The target is a cupin domain-containing protein of the WbuC cupin fold metalloprotein family, from Piscirickettsia.

Target sequence: MNTVIDQDLLYTLSAQAAALPRKRTHLNFHTDSHAQCHRLLIAIEPGSYVRPHYHADHEKDETLLILKGHLGLLYFDKSGTVTDTFILNPNNIIGTTIPHGQLHSVIALTPGTVFFESKAGPYHPPQPHEIAHFAPAENTPEADSYLQALSQLFDNQHLA

Starting minibinder: MRRRKYRKAIIKLFRFKDKNGKKAFAVVAIQYNPKTGELKITIIERKGDEEKEETLIFNLKKR

The two are predicted to dock like this:
Amino acid sequence: MNTVIDQDLLYTLSAQAAALPRKRTHLNFHTDSHAQCHRLLIAIEPGSYVRPHYHADHEKDETLLILKGHLGLLYFDKSGTVTDTFILNPNNIIGTTIPHGQLHSVIALTPGTVFFESKAGPYHPPQPHEIAHFAPAENTPEADSYLQALSQLFDNQHLA
Amino acid sequence: MRRRKYRKAIIKLFRFKDKNGKKAFAVVAIQYNPKTGELKITIIERKGDEEKEETLIFNLKKR
């Protein structure tokens, strides 16, 4: 495992993400899903759809730090209204902590977007109540149009 | 402090059947900027292989 997070690693992960139908990939620094501290890099490309979701476990706040590119972070209420948006990039809003219980999604606003994520383990598969049923499932035509609409919420914002 | 053009958005997915009984859907996004009074409605409709996008812009503070 590479112990250094450098520009070559970030470019490699972005290239891997771009080659996948899902348009995202990850690199775990923790040993396995049973680890009590999950730390990972996520490379995400435009066109990758992350279904809105939350973590019910009170210990699973997520901390995100952007390393490269521009990440659009969206918060939702239970009705599907987008209540907040943030653009994370290394030169402005660098990171945030997403509270447990907060419905959210992330989208890549530029190619080559990579961020670091930390949260408590162990991993559990998402429960049905943790997935936003107002939003379409991944790998559907609806997901493509939904992602397009979400992405447009960031139009006319400065991506420096 | 940076100002975002739109702070909140309503985004709804509607599933329906077209006049031929085939599955179709629309994603409707509604955004309002209270500083400028701009109301933006975006409709992305998919029926069969056809996708249509329409954007309507109104200003609720101007005549």

All structures and binding outcomes described here are computed predictions, not measurements.

The first trial swaps binder Arg2 to Phe and Arg46 to His. Arg2, in a loop, only grazes target His158, while Arg46, on strand 3, brushes target Pro141 and Ser145. The pair is predicted to be harmless but no help, so the starting design remains the current lead. Neither new residue keeps a steady contact, which suggests that those light touches contribute little.

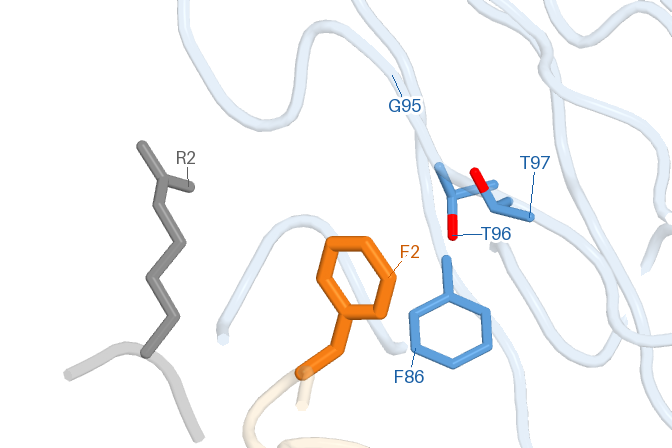
Arg2 to Phe near target Phe86 and Thr96, with the old side chain gray, the new one orange and target residues blue. These views use one predicted model apiece and draw its polar contacts as dashes; the text counts only contacts that most of the models share.

Trial 2 changes binder Arg4 to Ser and Glu51 to Gln. Loop residue Arg4 hydrogen-bonds to the backbone of target Thr85, and Glu51, on strand 4, to target Ser145. Predicted affinity stays about level, and neither swap is kept. Ser4 bonds to target Thr85 and Gln157, and Gln51 to target Ser145 and Gln148. The extra bonds may do little more than replace bonds to water.

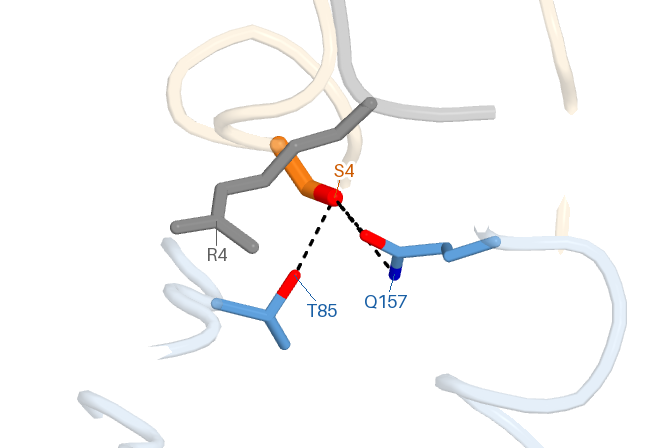
Arg4 to Ser beside target Thr85 and Gln157.

Trial 3 makes two swaps on binder strand 1, Ile11 to Tyr and Leu13 to Ile. Ile11 nestles among target Val82, Tyr146, Leu150 and Leu153, and Leu13 rests on target Pro136 and Glu142. The variant underperforms badly in silico and is dropped. It has no reliable placement on the target. Tyrosine may be too bulky for that hydrophobic patch, but the two effects cannot be separated.

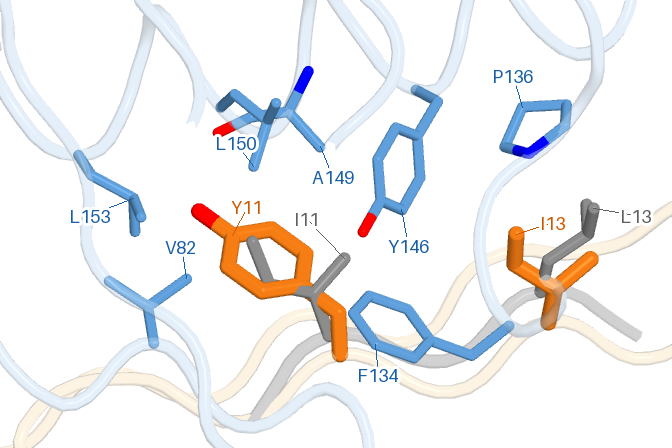
Ile11 to Tyr and Leu13 to Ile, overlaid on the earlier pose near target Pro136, Tyr146 and Leu150.

Trial 4 pairs binder Ala9 to Gln with Val27 to Phe. Ala9, on strand 1, shares a backbone hydrogen bond with target Val82 and touches target Leu153. Val27, on strand 2, lies against Ser145 and Tyr146 of the target helix. The change is expected to reduce affinity sharply and is discarded. The binding mode becomes uncertain, possibly because larger side chains hold the sheet off the helix.

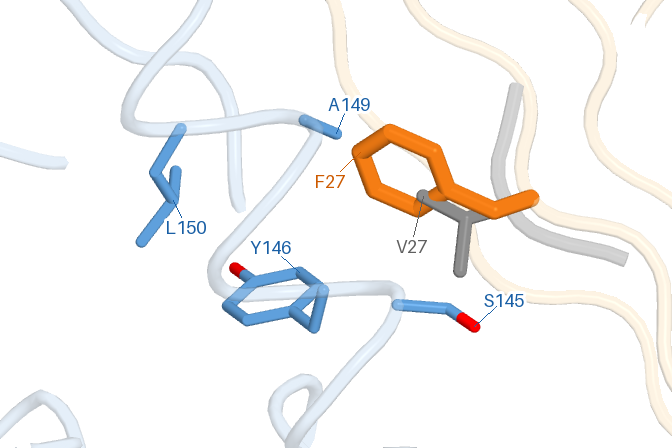
Val27 to Phe, overlaid on the earlier pose near target Ser145, Tyr146 and Ala149.

In trial 5, binder Arg4 to Ser accompanies Ala9 to Arg, altering the residues that bond to the target backbone at Thr85 and Val82. This is predicted to be very harmful, and the current lead stands. No trustworthy complex emerges. Ser4 is tolerated in trial 2, which casts suspicion on Arg9 in this setting without isolating it.

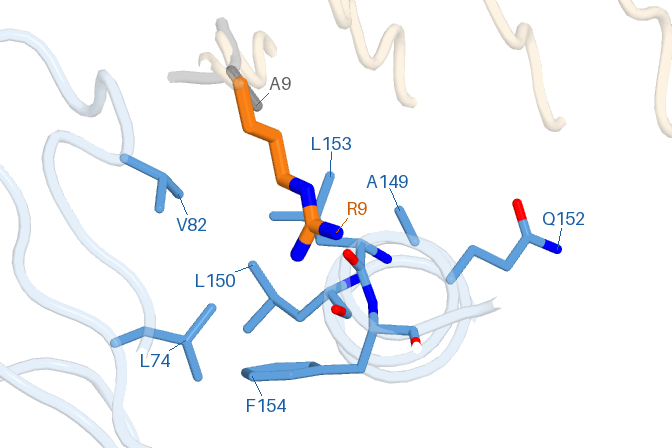
Ala9 to Arg, overlaid on the earlier pose near target Val82 and Leu153.

Trial 6 combines binder Ala9 to Gln and Ile11 to Val, where both old residues touch target Val82 and Leu153. The modelled interaction gets much weaker, and the swaps are set aside. Again the binder cannot be placed with confidence, so there are no new contacts to explain the loss.

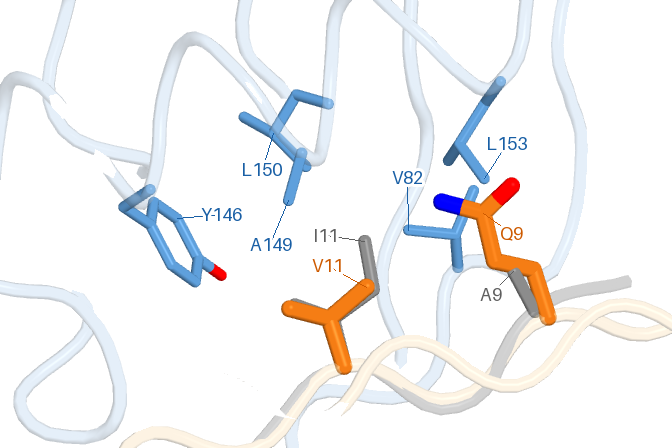
Ile11 to Val and Ala9 to Gln, overlaid on the earlier pose near target Val82, Tyr146 and Leu153.

Trial 7 swaps binder Ala29 to Leu and Glu51 to Gln. Ala29, on strand 2, has no lasting contact, while Glu51 bonds to target Ser145. The pair is expected to enhance affinity greatly, and this variant becomes the current lead. Leu29 reaches target Ala149 and Leu153, and Gln51 adds a bond to target Gln148, although binder Ile11 loses touch with target Val82 and Leu153. Leucine plausibly fills a hydrophobic gap that alanine leaves open. The flat result with Gln51 in trial 2 fits that reading, but neither swap is tested alone.

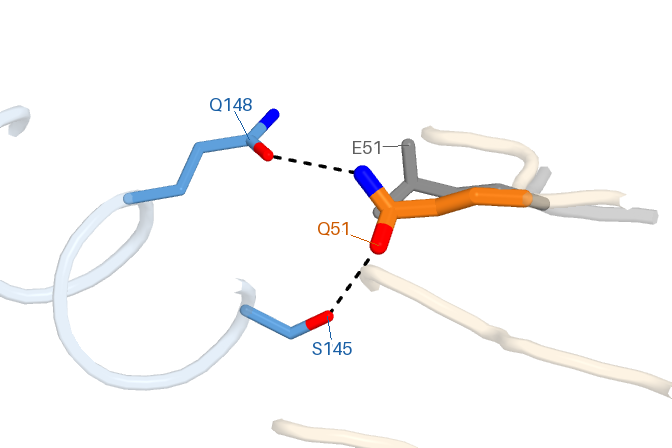
Glu51 to Gln beside target Ser145 and Gln148.

Trial 8 changes binder Gln31 to Arg and Glu54 to Lys. Gln31, on strand 2, leans on target Leu153, and Glu54, on strand 4, has no steady target partner. The variant outperforms in silico and becomes the current lead, carrying Leu29 and Gln51 with it. Arg31 keeps the Leu153 contact and adds a hydrogen bond to target Gln152, as suits a long side chain with a polar tip. Lys54 makes no steady contact, though its charge reversal could also contribute.

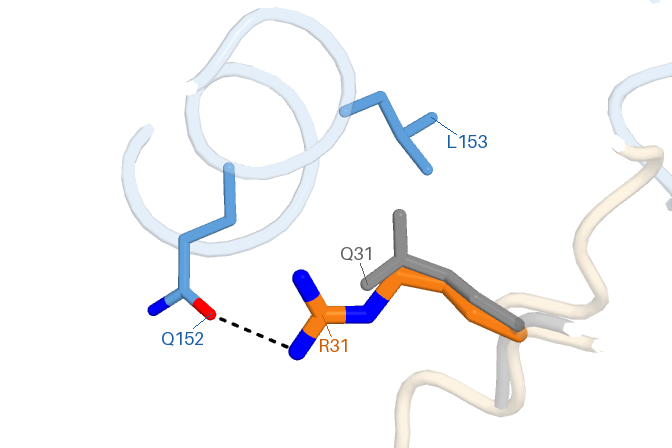
Gln31 to Arg beside target Gln152 and Leu153.

Trial 9 brings binder Arg2 to Asn together with Ala9 to Arg. Arg2 now has no stable contact, and Ala9 still meets target Val82 and Leu153. The modelled interaction is essentially unchanged, so the current lead stays. Asn2 skims target Phe86 and Ile93. Arg9 preserves alanine's contacts, lies against target Val82 and bonds to target Thr85. Compared with trial 5, the improved interface may accommodate arginine better, though the partner swap also differs.

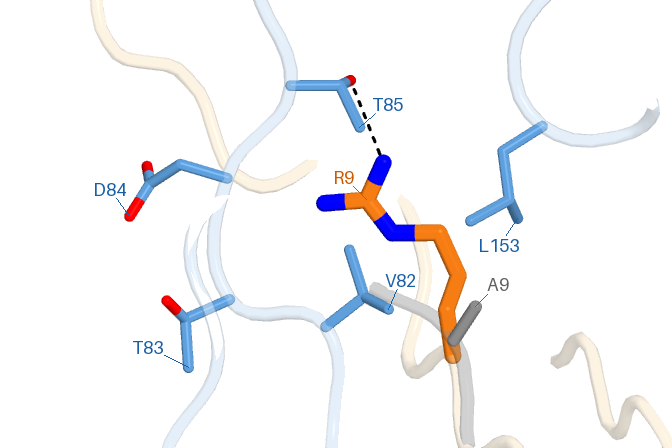
Ala9 to Arg near target Val82, Thr85 and Leu153.

Trial 10 swaps binder Ile10 to His and Phe25 to Tyr. Ile10, on strand 1, grazes target Thr81, while Phe25, on strand 2, covers target Pro141, Glu142 and Ser145. The pair is predicted to be harmful and is not kept. His10 bonds to target Thr81 and binder Arg46 gains a salt bridge to target Asp144, but Tyr25 loses the Ser145 contact. The added hydroxyl may disturb how the ring sits on the helix.

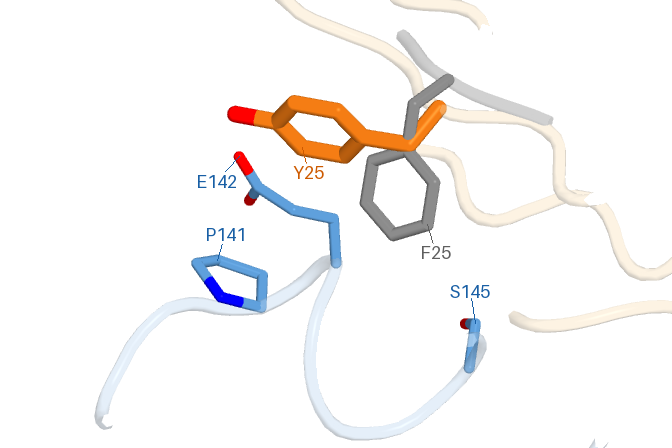
Phe25 to Tyr against target Pro141, Glu142 and Ser145.

Trial 11 applies binder Ala9 to Gln and Ile11 to Val to the current lead, where Ala9 meets target Val82 and Leu153, and Ile11 target Tyr146 and Leu150. The variant underperforms in silico and is dropped. Both positions keep their partners, yet binder Leu29 loses target Ala149 and binder Arg31 loses its bond to target Gln152. Changes on strand 1 seem able to loosen the neighboring strand's fit.

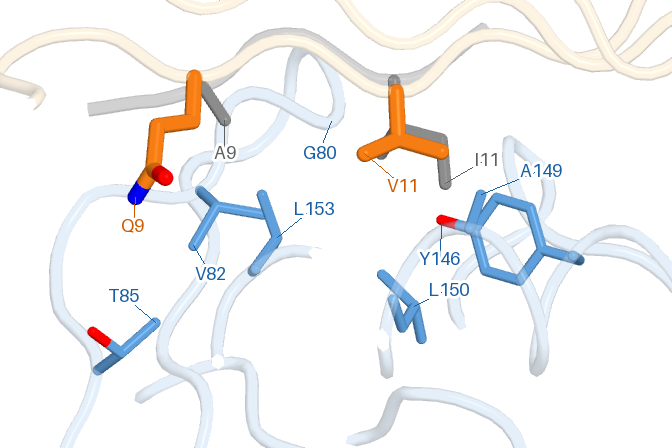
Ile11 to Val and Ala9 to Gln near target Val82, Tyr146, Leu150 and Leu153.

Trial 12 changes binder Tyr6 to Ala and Ile44 to Tyr. Loop residue Tyr6 has no steady contact, while Ile44, on strand 3, sits against target Gln148 and Ala149. The swaps are expected to reduce affinity and are left behind. Tyr44 retains both partners, and Ala6 touching target Thr85 is one of several gains. However, binder Leu29 leaves target Leu153, and binder Arg31 and Gln51 lose their bonds to target Gln152 and Ser145, respectively. The larger ring may unsettle the packing along the helix.

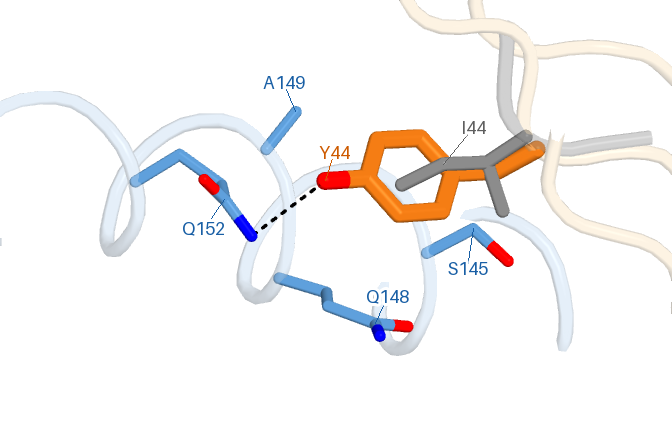
Ile44 to Tyr beside target Gln148 and Ala149.

In trial 13, binder Tyr6 to Ala joins Arg15 to Asn. Tyr6 lacks a regular partner, and Arg15, on strand 1, forms a salt bridge with target Glu142. The pair is predicted to be harmless, with no gain to carry forward. The binder shifts, Ala6 meets target Asp84, and Asn15 scarcely reaches target Glu142. The salt bridge appears dispensable, unless the new arrangement compensates for it.

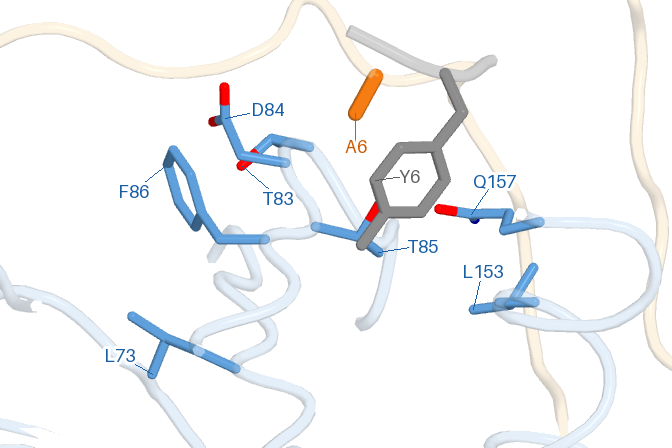
Tyr6 to Ala near target Asp84 and Thr85.

Trial 14 swaps binder Ile11 to Leu and Phe25 to Ile. Ile11 contacts target Tyr146 and Leu150, and Phe25 spans target Pro141, Glu142 and Ser145. The modelled interaction gets far weaker, so the current lead holds. Leu11 adds target Val82, but Ile25 retains only Glu142. The binder moves, gaining hydrogen bonds elsewhere while its Ala9 loses target Leu153 and the backbone bond to Val82. Either the missing ring or the altered branching at position 11 could drive that movement.

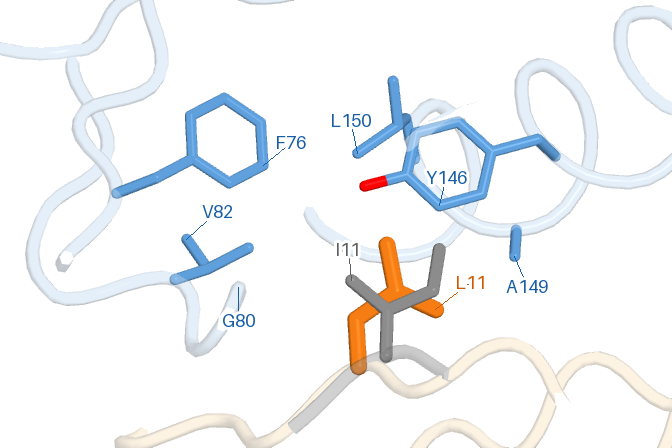
Ile11 to Leu among target Val82, Tyr146 and Leu150.

Trial 15 pairs binder Leu13 to Ile with Val27 to Ala. Leu13 touches target Pro136 and Glu142, and Val27 target Ser145 and Tyr146. This is predicted to be very harmful, and neither swap is retained. Ile13 trades target Pro136 for Tyr146, Ala27 loses Tyr146, and binder Lys12 no longer bonds to the backbone of target Ser79. Poorer central packing probably outweighs the gains, which include a salt bridge from binder Arg46 to target Asp144.

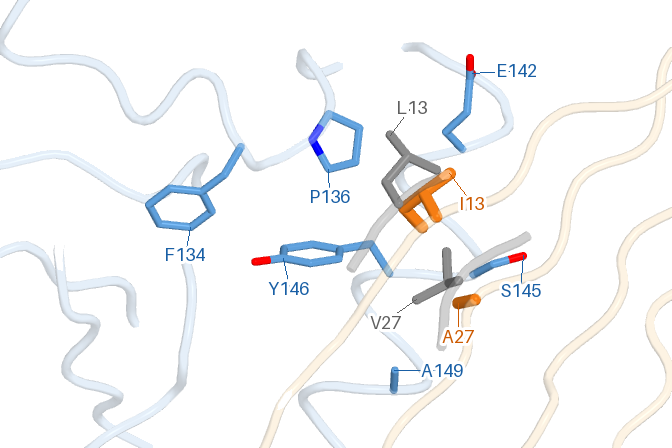
Leu13 to Ile and Val27 to Ala near target Pro136, Ser145 and Tyr146.

Trial 16 changes binder Phe25 to Ile and Arg31 to Ser. Phe25 covers target Pro141, Glu142 and Ser145, and Arg31 engages target Gln152 and Leu153. The variant underperforms by a wide margin in silico and is dropped. Ile25 again holds only target Glu142, and Ser31 just brushes target Leu153. The shorter side chains likely loosen the fit at both ends of the helix.

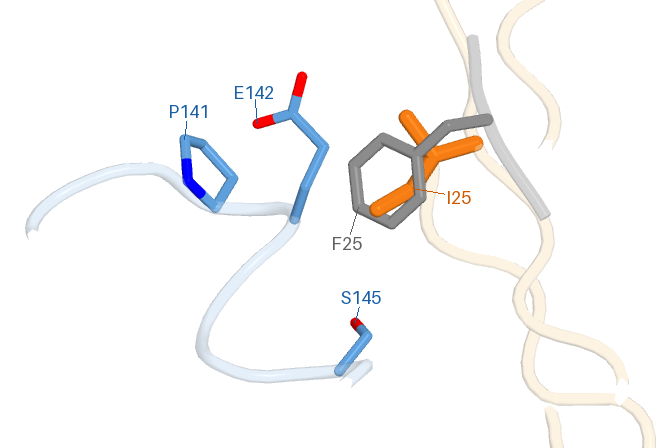
Phe25 to Ile against target Pro141, Glu142 and Ser145.

The best design overall comes from trial 8, with Ala29 to Leu, Gln31 to Arg, Glu51 to Gln and Glu54 to Lys. It far outperforms the start in silico, and its interface is confidently predicted.

Final sequence: MRRRKYRKAIIKLFRFKDKNGKKAFAVVLIRYNPKTGELKITIIERKGDEQKEKTLIFNLKKR

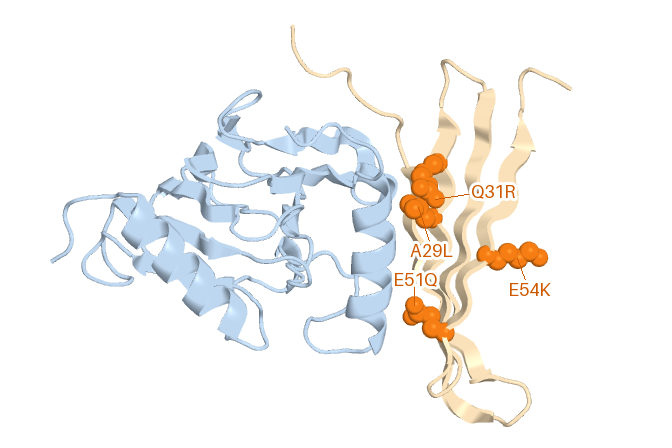
The final complex, with the target pale blue, the binder pale orange and side chains that differ from the start as orange spheres.

The predictions favor a binder sheet that covers the target helix from Pro141 to Leu153 and shares a backbone bond with target Val82 through binder position 9. Because all swaps come in pairs, preferences at single positions are inferences. On the binder, the favored core has Ile11, Leu13, Val27, Leu29 and Ile44 as closely fitting aliphatic side chains, with a phenylalanine ring at 25. Around it, long polar residues at 31, 51 and 53 bond to target Ser145, Gln148 and Gln152. Binder positions 2, 4, 6, 15 and 46 look more permissive, while position 9 seems to depend on its surroundings.

The predictions disfavor variants that put aromatics at binder positions 11, 27 or 44, shrink or rebranch the core residues, replace Phe25, or shorten Arg31. In these models, extra hydrogen bonds and salt bridges at the rim do not make up for lost packing along the helix.